Scientist: Which surface does the binder cover on this RNA-binding S4 domain-containing protein from Actinomycetaceae?

Colleague: A patch of helix, loop and strand, where hydrophobic side chains lie among acidic ones. There are no binding measurements here; every structure and effect is a model's prediction.

Scientist: The target sequence is METFPVKLPIELGQFIKLAGLTETGGQAAEAISSGAFSVNGNVETRRRHKLAEGDVVSATTLDGEVVALRVGSRERA

The starting minibinder, our first template, is MKKKKEEDEDDDDDEDETEEEILRLIEKIKKRLKDLKDEIKRIKKKLKGEESRKIIKKIKKKYAILSIILEKKKKKLA

Predicted complex (target, then binder):
């Protein structure tokens, strides 16, 4: 499972866009509100949900494959 | 018996996407999905090995998430 380093705090929608799982914030918001993403195994529908270091963000594709990223911490330069 | 004009206007309509908005989004997503698929084909022809796999993997993730959005929007029309 890949760890994606980000500057914390970060919202779920911001993380999904920044990690490249969607191309835009709007796509991230649509996916989240539709129930496509889980945080630590629990479906999260709030795009502004704040993530913590170590959280796992995941989605199950239509083919049944799991896309998962762990939230890592990055110091802003 | 009380009039509930505010309840009728609870603006639940504002909470739902219009059919026009859903249709526009569906077409936009379909176009982007095709573009992503074509990009994967081009990369497979141009690059080999682990570099190609990394790039394709990233594009496939975007494709997969957009596909979920597309299916959800199509179900809203049904």
């Amino acid at each position: 499972m890949e760890t994606f380093p980000v500057k914390l705090p970060i919202e779920l929608g911001q993380f999904i866009k920044l990690a490249g799982l969607t191309e835009t914030g709007g796509q991230a918001a649509e996916a989240i509100s539709s129930g496509a993403f889980s945080v630590n195994g629990n479906v999260e529908t709030r795009r502004r949900h704040k993530l913590a270091e170590g959280d796992v963000v995941s989605a199950t594709t239509l083919d049944g494959e799991v896309v998962a990223l762990r939230v890592g911490s990055r110091e802003r330069a | 018996m009380k009039k509930k004009k505010e309840e009728d206007e609870d603006d639940d309509d504002d909470e739902d996407e219009t059919e026009e908005e859903i249709l526009r989004l569906i077409e936009k997503i379909k176009k982007r999905l095709k573009d992503l698929k074509d990009e994967i084909k081009r990369i497979k022809k141009k690059l080999k090995g682990e570099e190609s796999r990394k790039i394709i993997k990233k594009i496939k993730k975007k494709y997969a998430i957009l596909s979920i959005i597309l299916e959800k929007k199509k179900k809203k029309l049904a």

In each swap, the residue changed is the binder's. Take R32->T and L36->F in helix 1, with S67->Q and K73->R in helix 2. R32 and K73 form salt bridges with target E23 and E30, while L36 and S67 graze target E23 and L62. Does this improve binding?

Colleague: No, predicted binding is worse. R73 keeps its bridge and F36 packs against E23, but T32 loses contact and the binder shifts. The lost bridge may matter, though no swap is isolated.

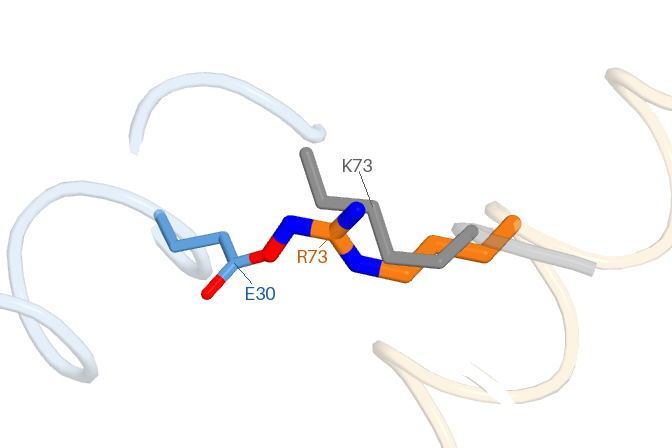
K73->R beside target E30, with the old side chain gray, the new one orange and target residues blue. The close-ups each come from a single predicted structure, whose polar contacts are dashed; the discussion ignores those that don't recur across predictions.

Scientist: Next come D11->E, E17->L, K62->R and K76->L. D11 and K76 have no stable contacts, loop residue E17 lies near the like-charged target E30, and K62 rests on target G20 and E23. Which way, if any, does binding move?

Colleague: It is predicted to stay about level, so the template stands. R62 hydrogen-bonds to the G20 backbone and the like-charge pairing disappears, with no evident net benefit.

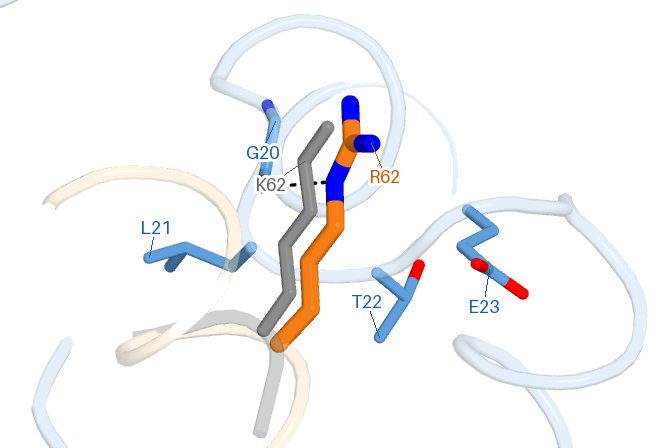
K62->R with target G20, L21, T22 and E23.

Scientist: Consider L25->M, K61->R, L66->F and I69->K. Helix 1's L25 touches target E30. In helix 2, K61 bridges to target E2 and lies against L21 and V67, L66 touches Q27, and I69 covers Q27, E30 and A31. How does this design compare?

Colleague: It is predicted to bind far more weakly, with no reliable placement on the target. Putting a charge into I69's packing site is one suspect among several.

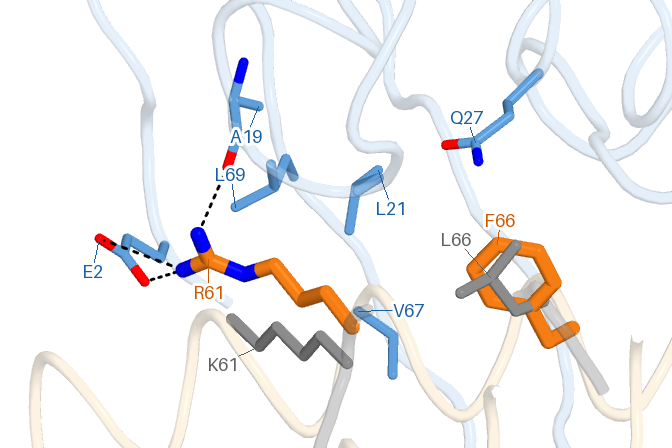
K61->R and L66->F with target E2, A19, L21, Q27, V67 and L69.

Scientist: Suppose the template takes only I69->Q, at that contact with the target helix. Where would binding go?

Colleague: Most likely far down, as the model cannot settle on a bound arrangement. Although target Q27 and E30 have polar tips, their stems and A31 probably offer a surface better suited to isoleucine than to an amide.

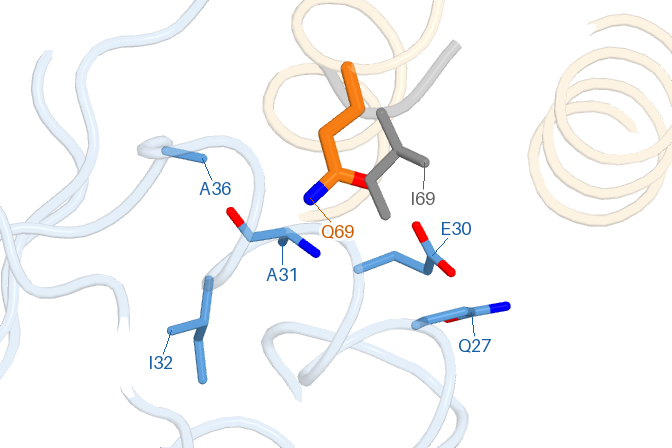
I69->Q overlaid on the template's pose, with target Q27, E30, A31, I32 and A36.

Scientist: Do K61->R, K62->P, L66->H and K72->R help? The first three change the contacts near target L21, G20 and Q27, and K72 rests on target S34.

Colleague: No, the prediction is far worse, without a trustworthy pose. Proline cannot donate a backbone hydrogen bond and may disrupt helix 2, but the other swaps could contribute.

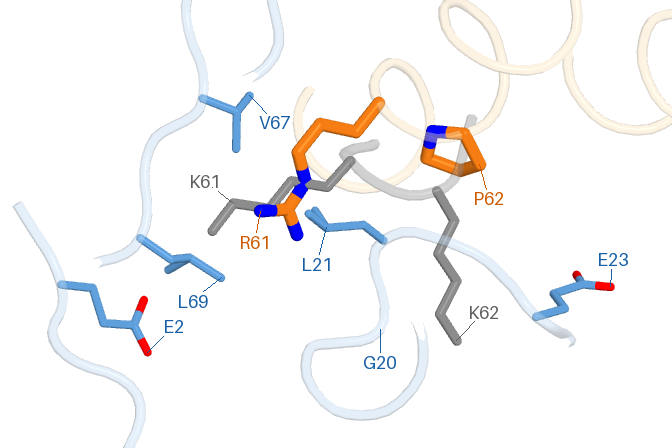
K61->R and K62->P with target E2, G20, L21, E23, V67 and L69.

Scientist: What direction do K61->Y, K62->S, L66->Q and S67->M take us? The old residues meet the target around L21, G20, Q27 and, lightly, L62.

Colleague: Steeply downward in the prediction. No dependable complex emerges, so there are no new contacts to explain it.

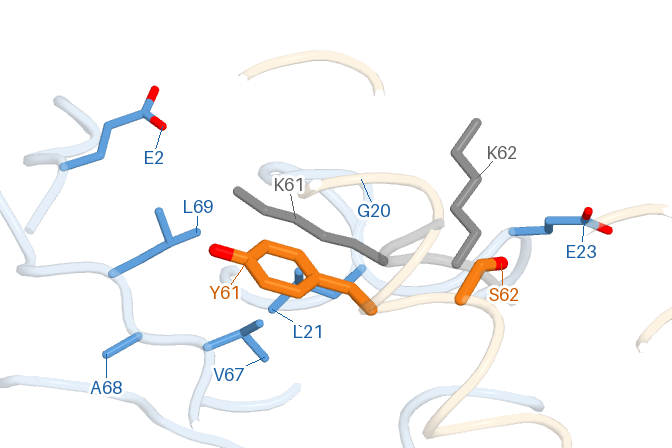
K61->Y and K62->S with target E2, G20, L21, E23, V67, A68 and L69.

Scientist: Describe the design with K62->Y, A64->T, S67->W and K72->H. A64 sits against target T61, and the others touch G20 and E23, L62, and S34.

Colleague: It is expected to bind more weakly than the template. All the new residues make contact, but the binder shifts, K61 leaves target L21, and I68 leaves target L62. Added bulk may displace useful packing.

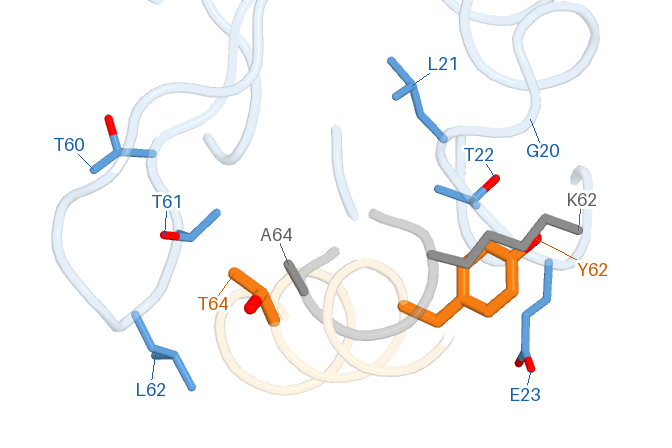
K62->Y and A64->T with target G20, L21, T22, E23, T60, T61 and L62.

Scientist: If the template acquires just L66->V, where leucine leans on target Q27, what happens?

Colleague: Predicted binding drops sharply, and the placement becomes uncertain. Valine is shorter and less favorable in helices, so being hydrophobic is apparently not enough here.

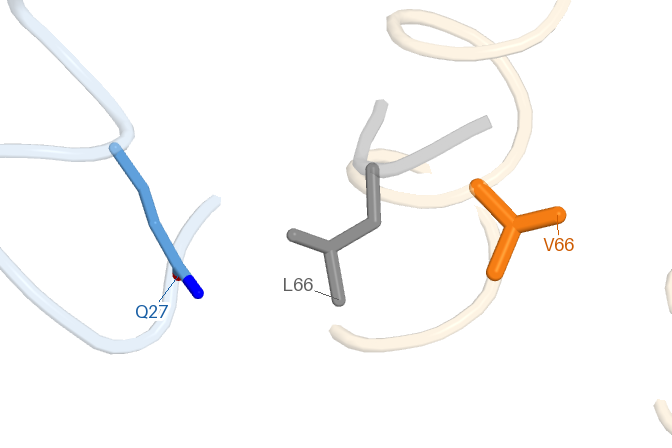
L66->V beside target Q27.

Scientist: Is binding improved by K61->H, A64->H, I69->W and K72->Q? These alter the contacts around target L21, T61, A31 and S34, respectively.

Colleague: No, it is modelled as far worse, with no convincing docking. Rings might crowd the sites at 61, 64 and 69, but their effects cannot be separated.

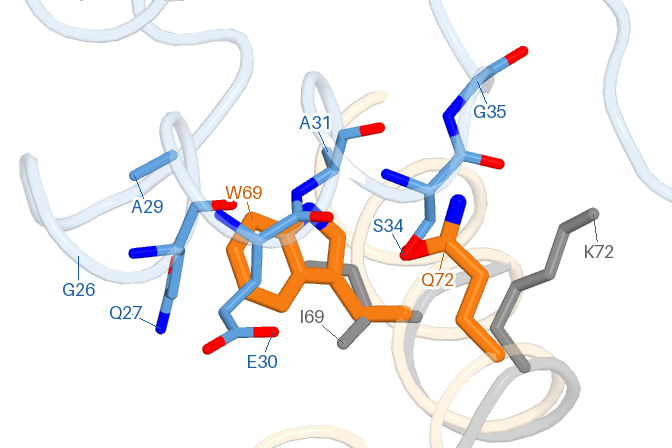
I69->W and K72->Q overlaid on the template's pose, with target G26, Q27, A29, E30, A31, S34 and G35.

Scientist: Now K61->V alone, replacing the lysine that bridges to target E2 and lies on L21 and V67. Which way does binding move?

Colleague: Upward, by the prediction, and this becomes the template. V61 nestles against target L21, F37 and V67, a hydrophobic cluster that plausibly prefers a compact, uncharged partner. The binder shifts: K58 takes over the E2 bridge and hydrogen-bonds to the A19 backbone, K57 reaches V67, and I68 loses its packing on target A36 and L62.

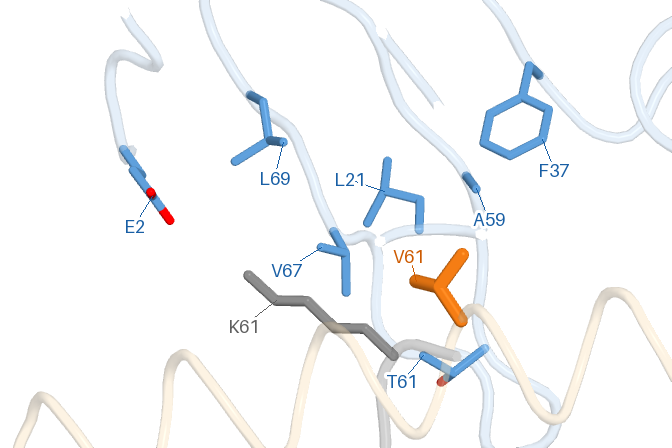
K61->V with target E2, L21, F37, A59, T61, V67 and L69.

Scientist: How does L66->Y, at the contact with target Q27, compare with this new template?

Colleague: Its computed binding is far weaker. Y66 hydrogen-bonds to Q27 and the E23 backbone, yet V61 loses target F37, K58 loses target L69, and K62 loses its packing on E23. Fitting the ring seems to cost more than those bonds repay.

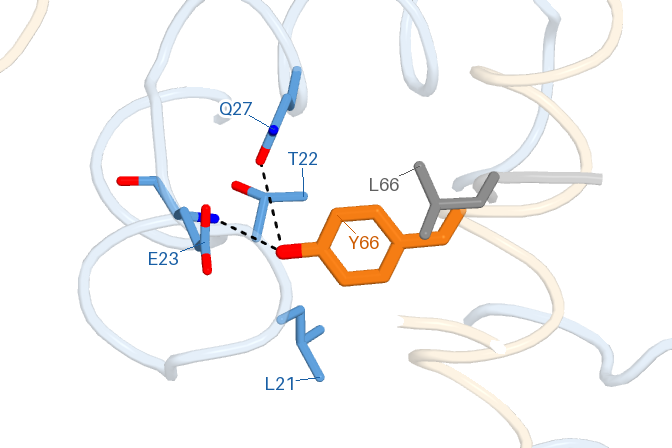
L66->Y with target L21, T22, E23 and Q27.

Scientist: Imagine V61->F, where valine meets target L21, F37 and V67. Where would binding head?

Colleague: Far downward, the model suggests. F61 keeps those partners and adds A59, but K57 leaves V67, and K58 loses E2 and L69. The ring is probably too large to let its neighbors stay seated.

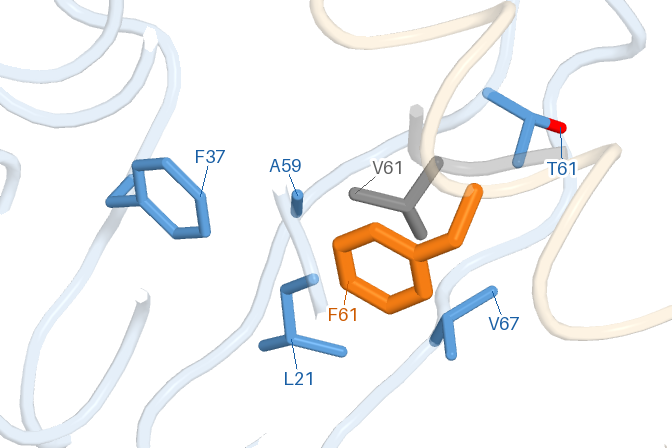
V61->F with target L21, F37, A59, T61 and V67.

Scientist: Do D10->E, Y63->E, I65->A and K72->L improve matters? Loop residue D10 brushes target G26, Y63 lies on L62, I65 on T22, A31 and F37, and K72 now on E30.

Colleague: No, the prediction is roughly neutral, and we keep the template. Contacts fade at all these positions, while I68 regains target A36. That may compensate, but the contacts don't really explain the tolerance.

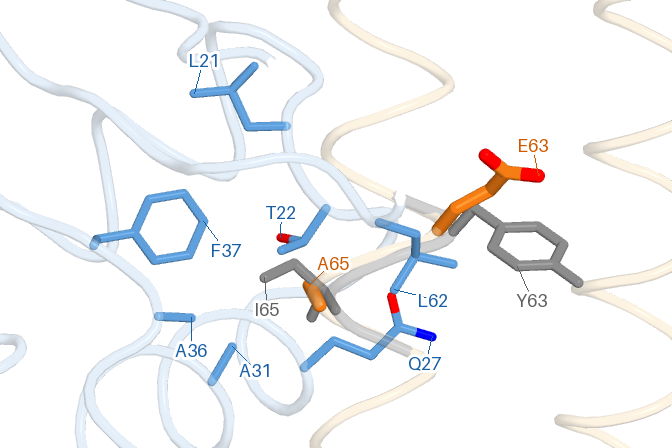
I65->A and Y63->E with target L21, T22, Q27, A31, A36, F37 and L62.

Scientist: What direction follows from D12->E, K34->R, K62->Q and K73->R? The first two have no lasting target contact, K62 lies along target L21, T22 and E23, and K73 bridges to E30.

Colleague: Predicted binding rises, and all four swaps enter the template. Q62 keeps the packing and adds a hydrogen bond to the G20 backbone, R73 keeps the bridge, and E12 and R34 stay clear. That bond may help, but R62 made it in a neutral design, so no single swap earns the credit.

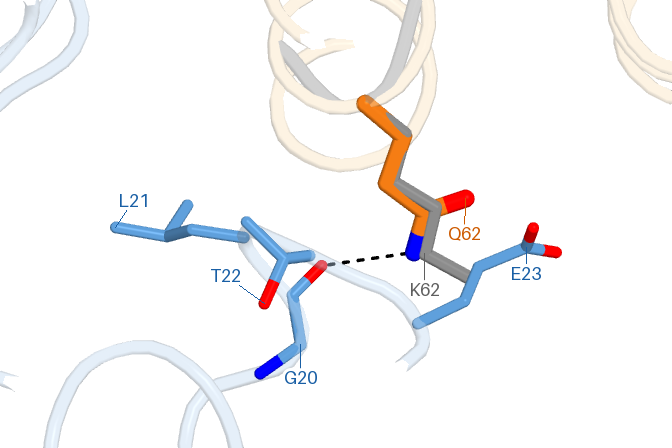
K62->Q with target G20, L21, T22 and E23.

Scientist: Describe Y63->F, A64->G, I68->K and I69->A against that template. Y63 touches target L62, A64 touches T61 and L62, I68 skims S34 and A36, and I69 rests on Q27 and E30.

Colleague: The design is predicted to bind much more weakly. F63 holds its contact, but G64 and A69 hardly reach the target, K68 makes no stable contact, and K57's bridge to target E65 goes. Reduced packing and a helix loosened by glycine are plausible causes.

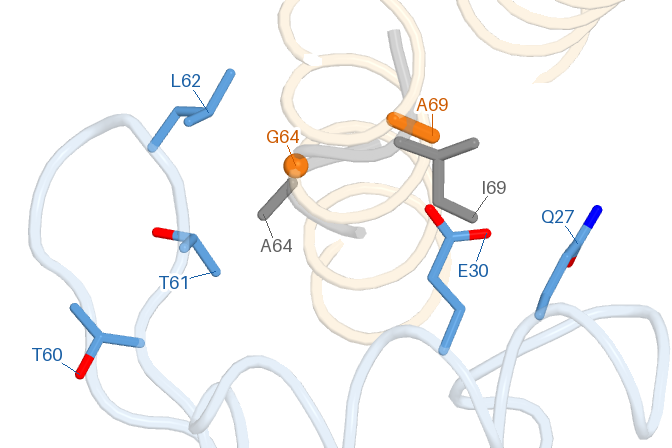
A64->G and I69->A with target Q27, E30, T60, T61 and L62.

Scientist: And if the template takes K60->M, Y63->K, A64->L and L66->Q? K60 touches target T61 and bridges to D63 and E65, Y63 and A64 share L62, and L66 meets Q27.

Colleague: Binding would most likely fall. Q66 hydrogen-bonds to Q27 and L64 stays on L62, but K63 loses contact, M60 cannot form salt bridges, and K57 loses its own to E65. Leaving that acidic edge unpaired may be part of the cost.

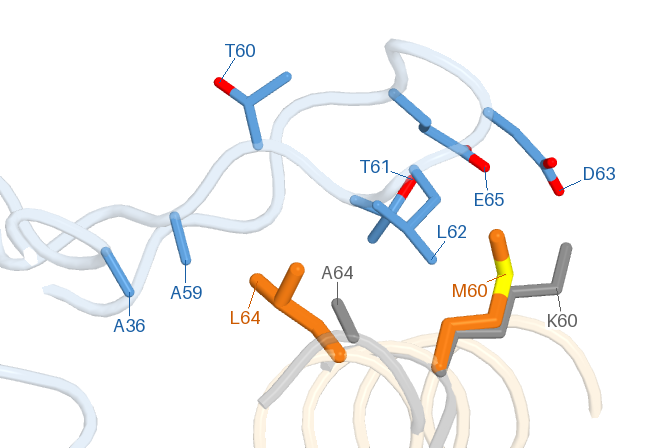
K60->M and A64->L with target A36, A59, T60, T61, L62, D63 and E65.

Scientist: Which design comes out best overall?

Colleague: The one carrying K61->V plus D12->E, K34->R, K62->Q and K73->R. It is predicted to bind far better than the start, with a confidently modelled interface.

Its sequence is MKKKKEEDEDDEDDEDETEEEILRLIEKIKKRLRDLKDEIKRIKKKLKGEESRKIIKKIKVQYAILSIILEKRKKKLA

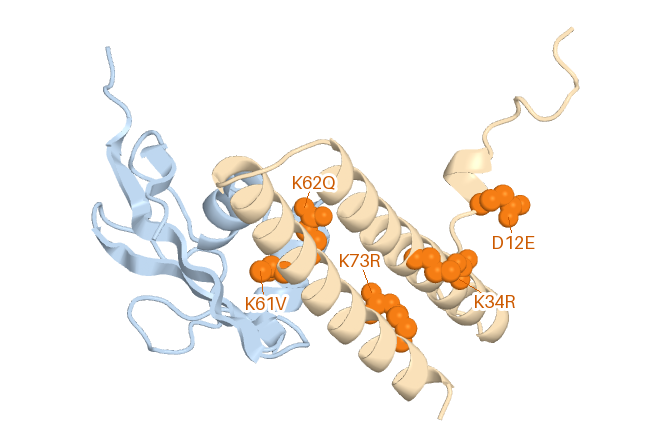
The whole final complex, with the target pale blue, the binder pale orange and side chains that differ from the start as orange spheres.

Scientist: So what does this target want from a binder?

Colleague: The predictions favor an interface carried by helix 2, with a compact hydrophobic residue at 61 against target L21, F37, A59 and V67, leucine at 66 against Q27, and isoleucine at 69 against Q27 and E30. Single swaps support those choices. With less certainty, they favor alanine at 64, glutamine at 62 beside the G20 backbone, and positive side chains around the rim: R32 for target E23, K57 and K60 for E65 and D63, K58 for E2, and R73 for E30. Positions 63, 65 and 72 look more forgiving, at least when changed together.

They argue against a large ring at 61 or 66, valine at 66, a polar residue at 69, and probably proline or glycine within helix 2. An extra contact is not favored when it costs the packing and salt bridges around it.